Interviewer: The target is an HTH cro/C1-type domain-containing protein from Brevundimonas.

Target sequence: MIPADEWPEVAFFAARVAAERKARGWTQHQAAQETGLSQPYISQVEMARQNPSLMVMAQFARAFGLPLSALVPDRVIKNGAGS

Starting minibinder: GGVSPAARRRLVAALRRKAAEAGLPFEAKWISEPVDLPDPSGRPLDYAPDDLVLRYGDEEFLIPADMDREDVRGLVRSVAPELSEAEIDAILA

Predicted starting complex, target first:
């Protein structure tokens, strides 16, 4: 698991992916079909076990019909000092 | 939200039976400690303790211990669409 207190951007992306998938009523298997990824990989992304590359992030954005900016923080996230 | 260990064992038994009926290979692996195993797509995967890894035919599936019950239900329907709602309820009870 990638620590959320060190890499809150990864935790943010994981939560956004899960939320967007569920909003569409998709199972993780269906999301795999839509993204071209695998269900085990998507499960690990949603648990923040994976550091997704820019290209993987784009695959999710395209599957959701969203700009990539919708899946990442819109403000600078400071480390533990700025929470 | 999660699915009990007993329910996870029932799930494996049910899927093994359905795979056999369909003539598909089936394997279940219970992860007991952290391991790195390749995804079929070639990406490294970060398996953790109590992960359940299933092979159903030529596809691989991951069910972490804390996976939401409704996500598990959806995955079961995706893998074995011939299971009735009552059968799935009994498995996940």
């Amino acid at each position: 698991m990638i620590p959320a207190d060190e890499w809150p951007e990864v935790a943010f992306f994981a939560a956004r992916v899960a939320a967007e998938r569920k909003a569409r009523g998709w199972t993780q298997h269906q999301a795999a079909q839509e993204t071209g990824l695998s269900q085990p990989y998507i499960s690990q992304v949603e648990m923040a076990r994976q550091n997704p590359s820019l290209m993987v992030m784009a695959q999710f954005a395209r599957a959701f019909g969203l700009p990539l900016s919708a899946l990442v923080p819109d403000r600078v996230i400071k480390n533990g000092a700025g929470s | 939200g999660g699915v009990s260990p007993a329910a996870r064992r029932r799930l494996v038994a049910a899927l093994r039976r359905k795979a056999a009926e369909a003539g598909l290979p089936f394997e279940a692996k219970w992860i007991s400690e952290p391991v790195d195993l390749p995804d079929p797509s070639g990406r490294p995967l970060d398996y953790a303790p109590d992960d359940l890894v299933l092979r159903y035919g030529d596809e691989e599936f991951l069910i972490p211990a804390d996976m939401d019950r409704e996500d598990v239900r959806g995955l079961v329907r995706s893998v074995a669409p011939e299971l009735s709602e009552a059968e799935i309820d009994a498995i996940l009870a």

Every structure and binding outcome discussed here is computed rather than measured.

Do L45A, E60V, F61L and G74A make this binder stickier? L45 rests against target P40, Y41 and Q44, and F61 against target H29; the other two barely make contact.

Designer: No, less sticky, the prediction says. A74 gains contact with target T27, but A45 and L61 only graze the target, so lost packing is a likely cause.

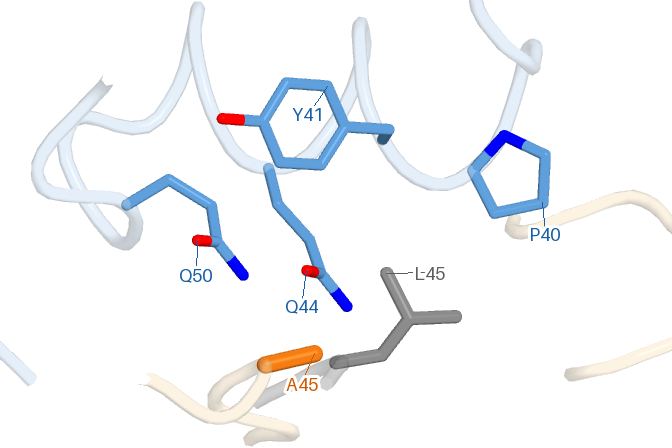
L45A beside target P40, Y41 and Q44, with the old side chain gray, the new orange and target residues blue. The close-ups each come from a single predicted structure, whose polar contacts are dashed; only those that persist from model to model count as bonds in the text.

Interviewer: How do R43A and G74A compare with the start? R43 lies against target Y41, and G74 brushes target T27.

Designer: They probably underperform it. No reliable binding arrangement emerges, perhaps because alanine cannot cover the tyrosine ring.

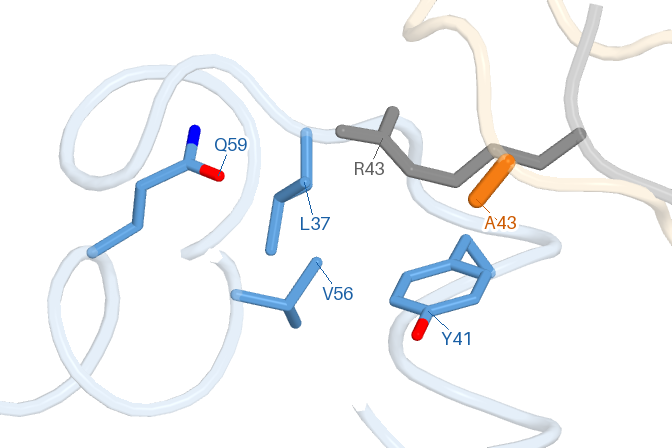
R43A beside target L37, Y41, V56 and Q59.

Interviewer: Would predicted binding be better or worse after A48G, D51L and E60R? D51 forms a salt bridge with target R49; A48 and E60 hardly touch the target.

Designer: Far worse, apparently, with no dependable placement. Removing two acids may be costly against this partly positive surface.

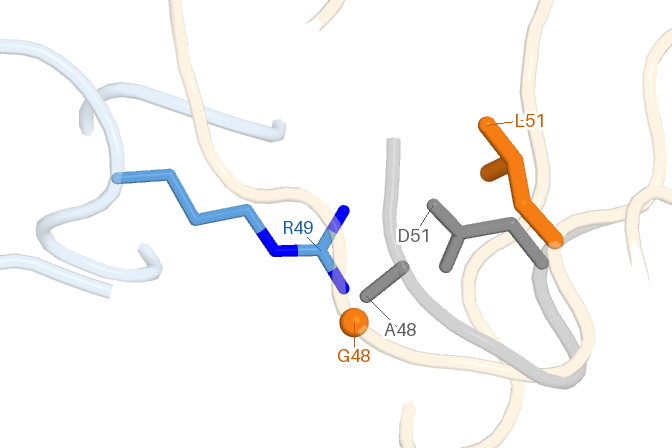
D51L and A48G near target R49, overlaid on the earlier design's pose.

Interviewer: Is E60Q with S78D worth pursuing? E60 skims target Q39 and P40, while S78, in the binder's second helix, meets target H29.

Designer: Yes, it is predicted to bind better and becomes the working design. D78 keeps that histidine contact and adds packing and a hydrogen bond with target T27. Q60 remains peripheral, so aspartate accepting the threonine's hydrogen bond is a plausible explanation, though neither change is isolated.

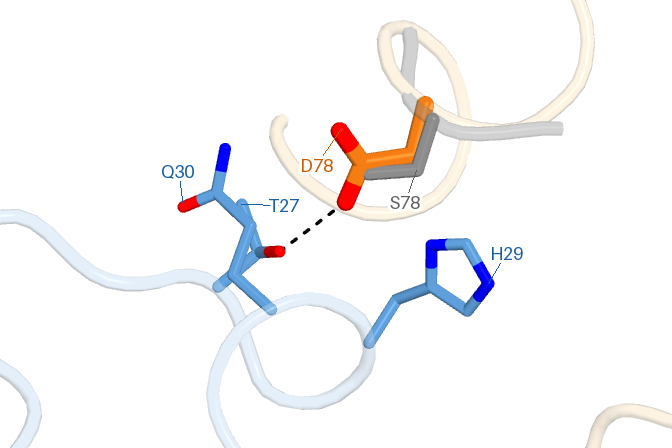
S78D beside target T27, H29 and Q30.

Interviewer: Do D51E, E59Q and L75M make the association less stable? D51 pairs with target R49, E59 hydrogen-bonds to target H29, and L75 grazes target Q39.

Designer: Yes, much less stable in the prediction, and the binder's position is uncertain. Even conservative changes may upset the reach or charge that polar contacts need.

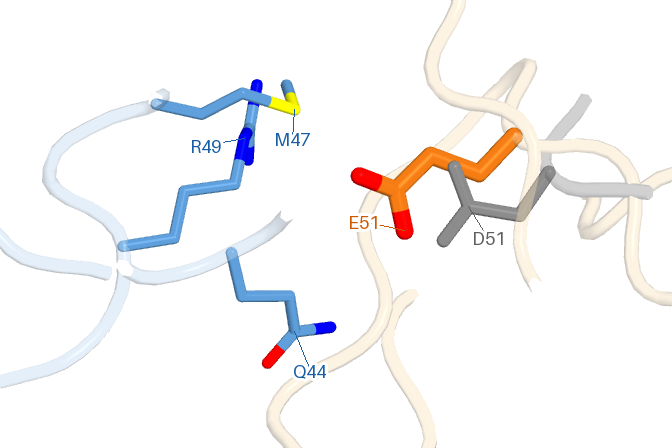
D51E beside target Q44, M47 and R49.

Interviewer: Do D71A and D78P make it stickier? D71 forms salt bridges with target R21 and K22, and D78 engages target T27 and H29.

Designer: No, it is modelled as far less sticky, without a convincing fit. Alanine cannot form those bridges, and proline may distort the helix.

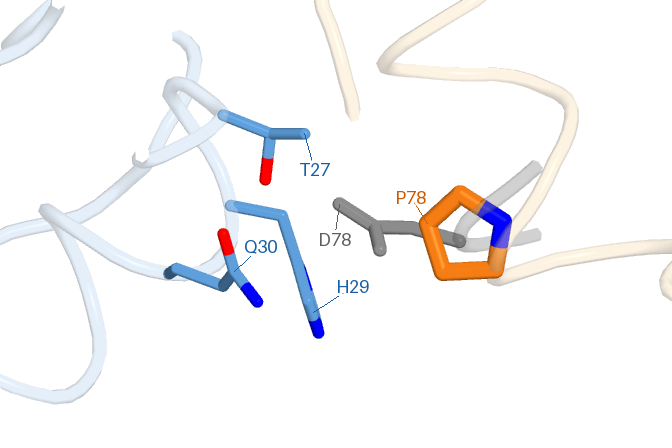
D78P beside target T27, H29 and Q30.

Interviewer: Evaluate R43K, F61I, M67Q and D68E. R43 contacts target Y41, F61 meets target H29 and Q39, M67 makes little contact, and D68 pairs with target K22.

Designer: They probably underperform the working design by a wide margin. K43 adds packing on target L37 and V56, Q67 hydrogen-bonds to target S43, and E68 keeps the bridge. However, I61 leaves the histidine and binder D71 loses target K22, which may outweigh those gains.

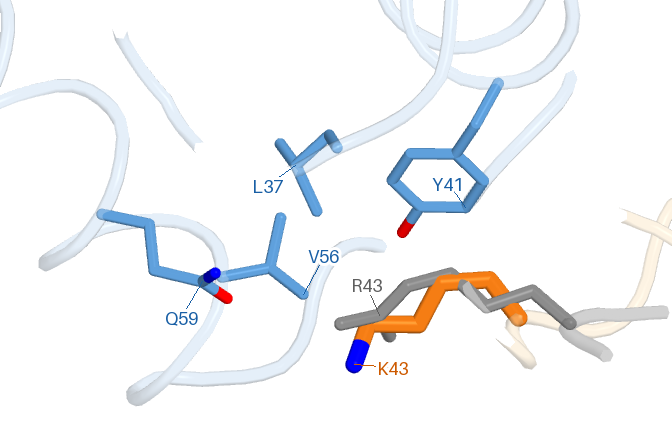
R43K beside target L37, Y41 and V56.

Interviewer: Better or worse after S41D, A48R and L62D? S41 has no steady partner, and A48 brushes target R49. L62 sits against target P40 and Q44, with a backbone hydrogen bond to target Q39.

Designer: Better, as computed, so all three carry forward. D62 keeps the backbone bond and proline contact, R48 lies along target R49, and D41 skims the target. Binder P40, Q60 and P64 gain packing, suggesting a closer overall fit.

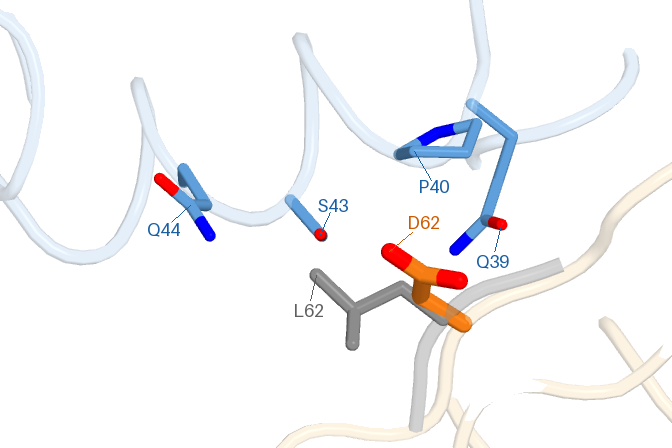
L62D beside target Q39, P40, S43 and Q44.

Interviewer: Is a design with L45F, D46F, Y47W and L75F worth pursuing? L45 covers target P40, Y41 and Q44, and D46 makes backbone hydrogen bonds to target Q44 and R49. Y47 touches lightly, and L75 now rests on target Q39.

Designer: No, predicted binding is far worse. F45 and F46 preserve those contacts, but W47 stays marginal, F75 disengages, and binder D39 and P40 lose target S38. The extra bulk may shift the binder.

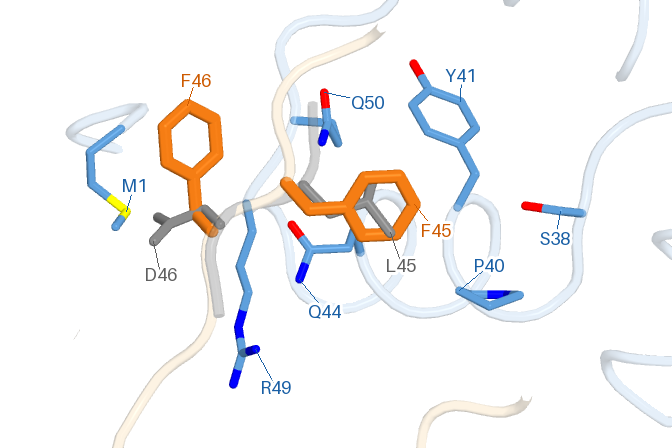
L45F and D46F beside target M1, P40, Y41, Q44 and R49.

Interviewer: Do D41N, Y47W, Q60R and D62N destabilize the association? Q60 and D62 lean on target P40, D62 has its backbone bond, and the others barely reach the target.

Designer: Yes, it is expected to be much less stable, although N62 adds hydrogen bonds to target Q39 and S43. R60 loses its packing, and binder D68 loses target K22. The shift toward positive charge may be unfavorable.

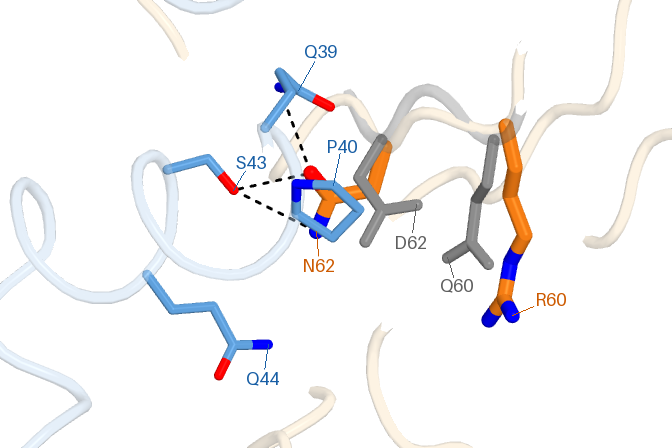
D62N and Q60R beside target Q39, P40 and S43.

Interviewer: Do L11I, A20E, D36T and D66E make it stickier? Only D66, in a loop, reaches the target, brushing its M47 and R49.

Designer: Yes, stickier by prediction, and this becomes the working design. E66 packs against target M47 and forms a salt bridge with target R49, plausibly through its longer reach. The other three still lack steady contacts but could contribute indirectly.

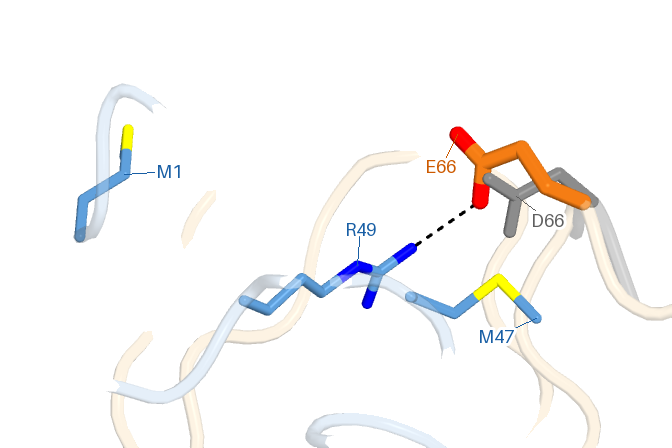
D66E beside target M1, M47 and R49.

Interviewer: How do L45H and E59M compare with that design? L45 occupies the target's P40, Y41 and Q44 patch, and E59 hydrogen-bonds to target H29.

Designer: They probably underperform it. H45 keeps the same neighbors, but M59 loses contact. The missing hydrogen bond or histidine's greater polarity could be responsible.

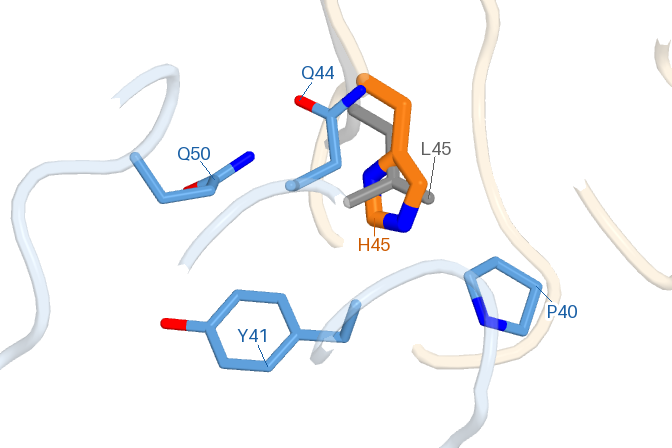
L45H beside target P40, Y41 and Q44.

Interviewer: Is it predicted to bind better or worse after Y47K and R48L? Y47 grazes target P40, Q44 and R49, while R48 lies against target R49 despite their like charges.

Designer: Far worse, as modelled, and no trustworthy arrangement is found. Lysine might be repelled by the target's arginine, but the contacts don't settle the cause.

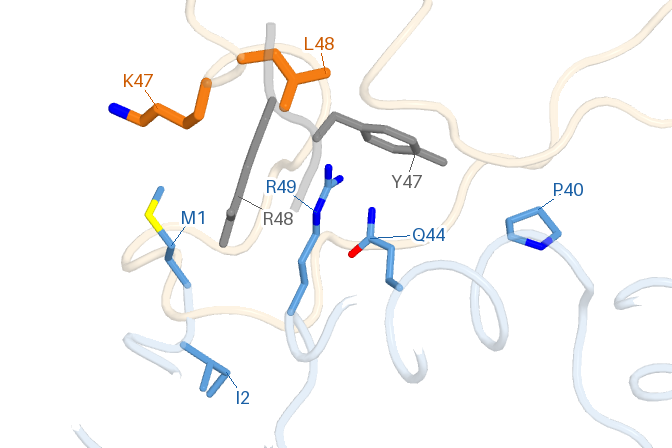
R48L and Y47K near target P40, Q44 and R49, overlaid on the earlier design's pose.

Interviewer: Are L45H, D46N, E66W and D71S worth pursuing? L45 and D46 hold the target around its Q44, E66 pairs with target R49, and D71 with target R21 and K22.

Designer: No, computed binding is far worse. H45 and N46 retain the packing and backbone bonds, but W66 only brushes target M47, and S71 just hydrogen-bonds to target R21. Losing the salt bridges probably matters.

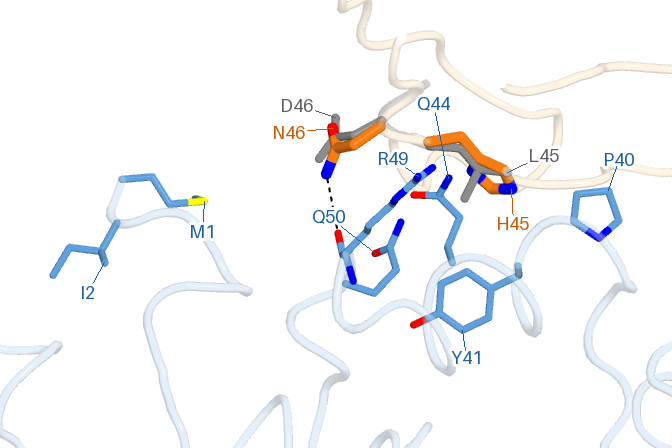
L45H and D46N beside target P40, Y41, Q44 and R49.

Interviewer: Do M67V and D78S make the association less stable? M67 skims target Q28, Q39 and M47, while D78 engages target T27 and H29.

Designer: Yes, less stable as modelled. V67 loses contact, and S78 still hydrogen-bonds to target T27 but no longer packs against it. Aspartate may therefore offer more than a hydrogen bond, though M67V could share the blame.

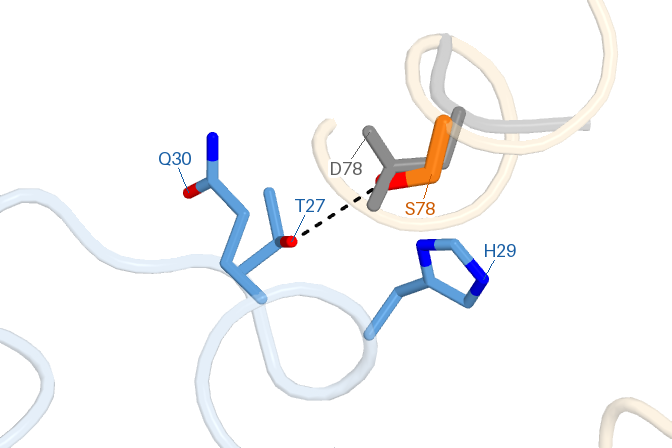
D78S beside target T27, H29 and Q30.

Interviewer: Do L45R, Y47K, E66K and D71E make it stickier? L45 covers the patch around target Y41, Y47 touches lightly, and the two acids bridge to target R49, R21 and K22.

Designer: No, far less sticky in the prediction, with no credible placement. Added positive charge near target R49 is a likely contributor.

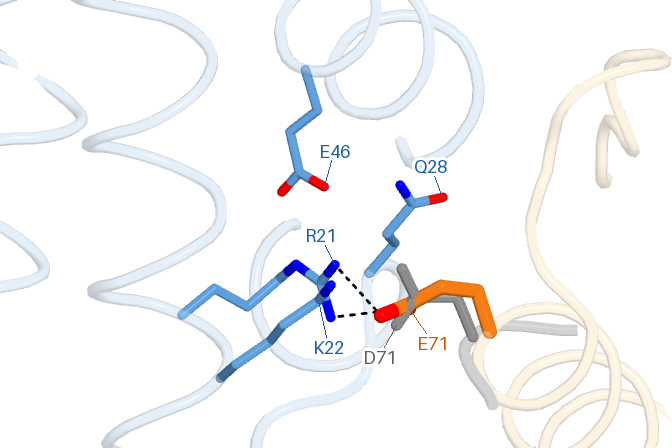
D71E beside target R21, K22, Q28 and E46.

Interviewer: Which design is best overall?

Designer: The one carrying L11I, A20E, D36T, S41D, A48R, E60Q, L62D, D66E and S78D. It is predicted to bind far better than the start, with a confidently modelled interface.

Final sequence: GGVSPAARRRIVAALRRKAEEAGLPFEAKWISEPVTLPDPDGRPLDYRPDDLVLRYGDEQFDIPAEMDREDVRGLVRDVAPELSEAEIDAILA

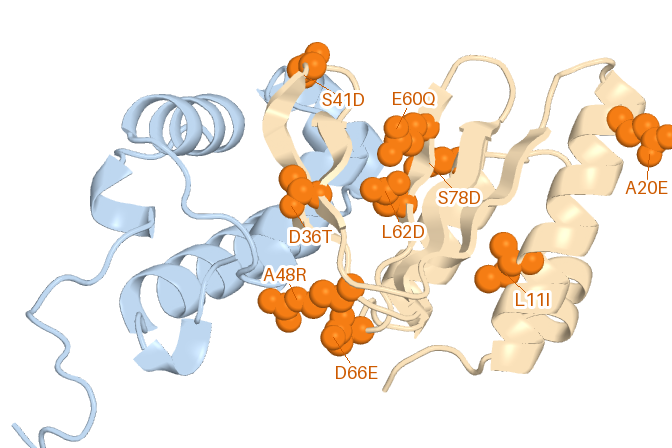
The final complex, with the target pale blue, the binder pale orange and side chains that differ from the start as orange spheres.

Interviewer: What does this target want from a binder?

Designer: The predictions favor acids facing its basic residues: binder D51 and E66 at target R49, D68 at target K22, and D71 at target R21 and K22. Around target H29, they favor hydrogen-bonding E59, aromatic F61, and D78, which also engages target T27.

Along the binder's strands, they favor leucine at 45 against target P40, Y41 and Q44, a long side chain like R43 over target Y41, and D39 hydrogen-bonding to target S38. Binder P44, D46 and D62 supply backbone hydrogen bonds.

Because the changes come in groups, individual preferences remain inferences. Still, the predictions argue against removing the bridging acids, putting lysine at 47, or crowding binder positions 45 to 47 with larger aromatics. An extra hydrogen bond is no assurance of better predicted binding when salt bridges or packing are lost.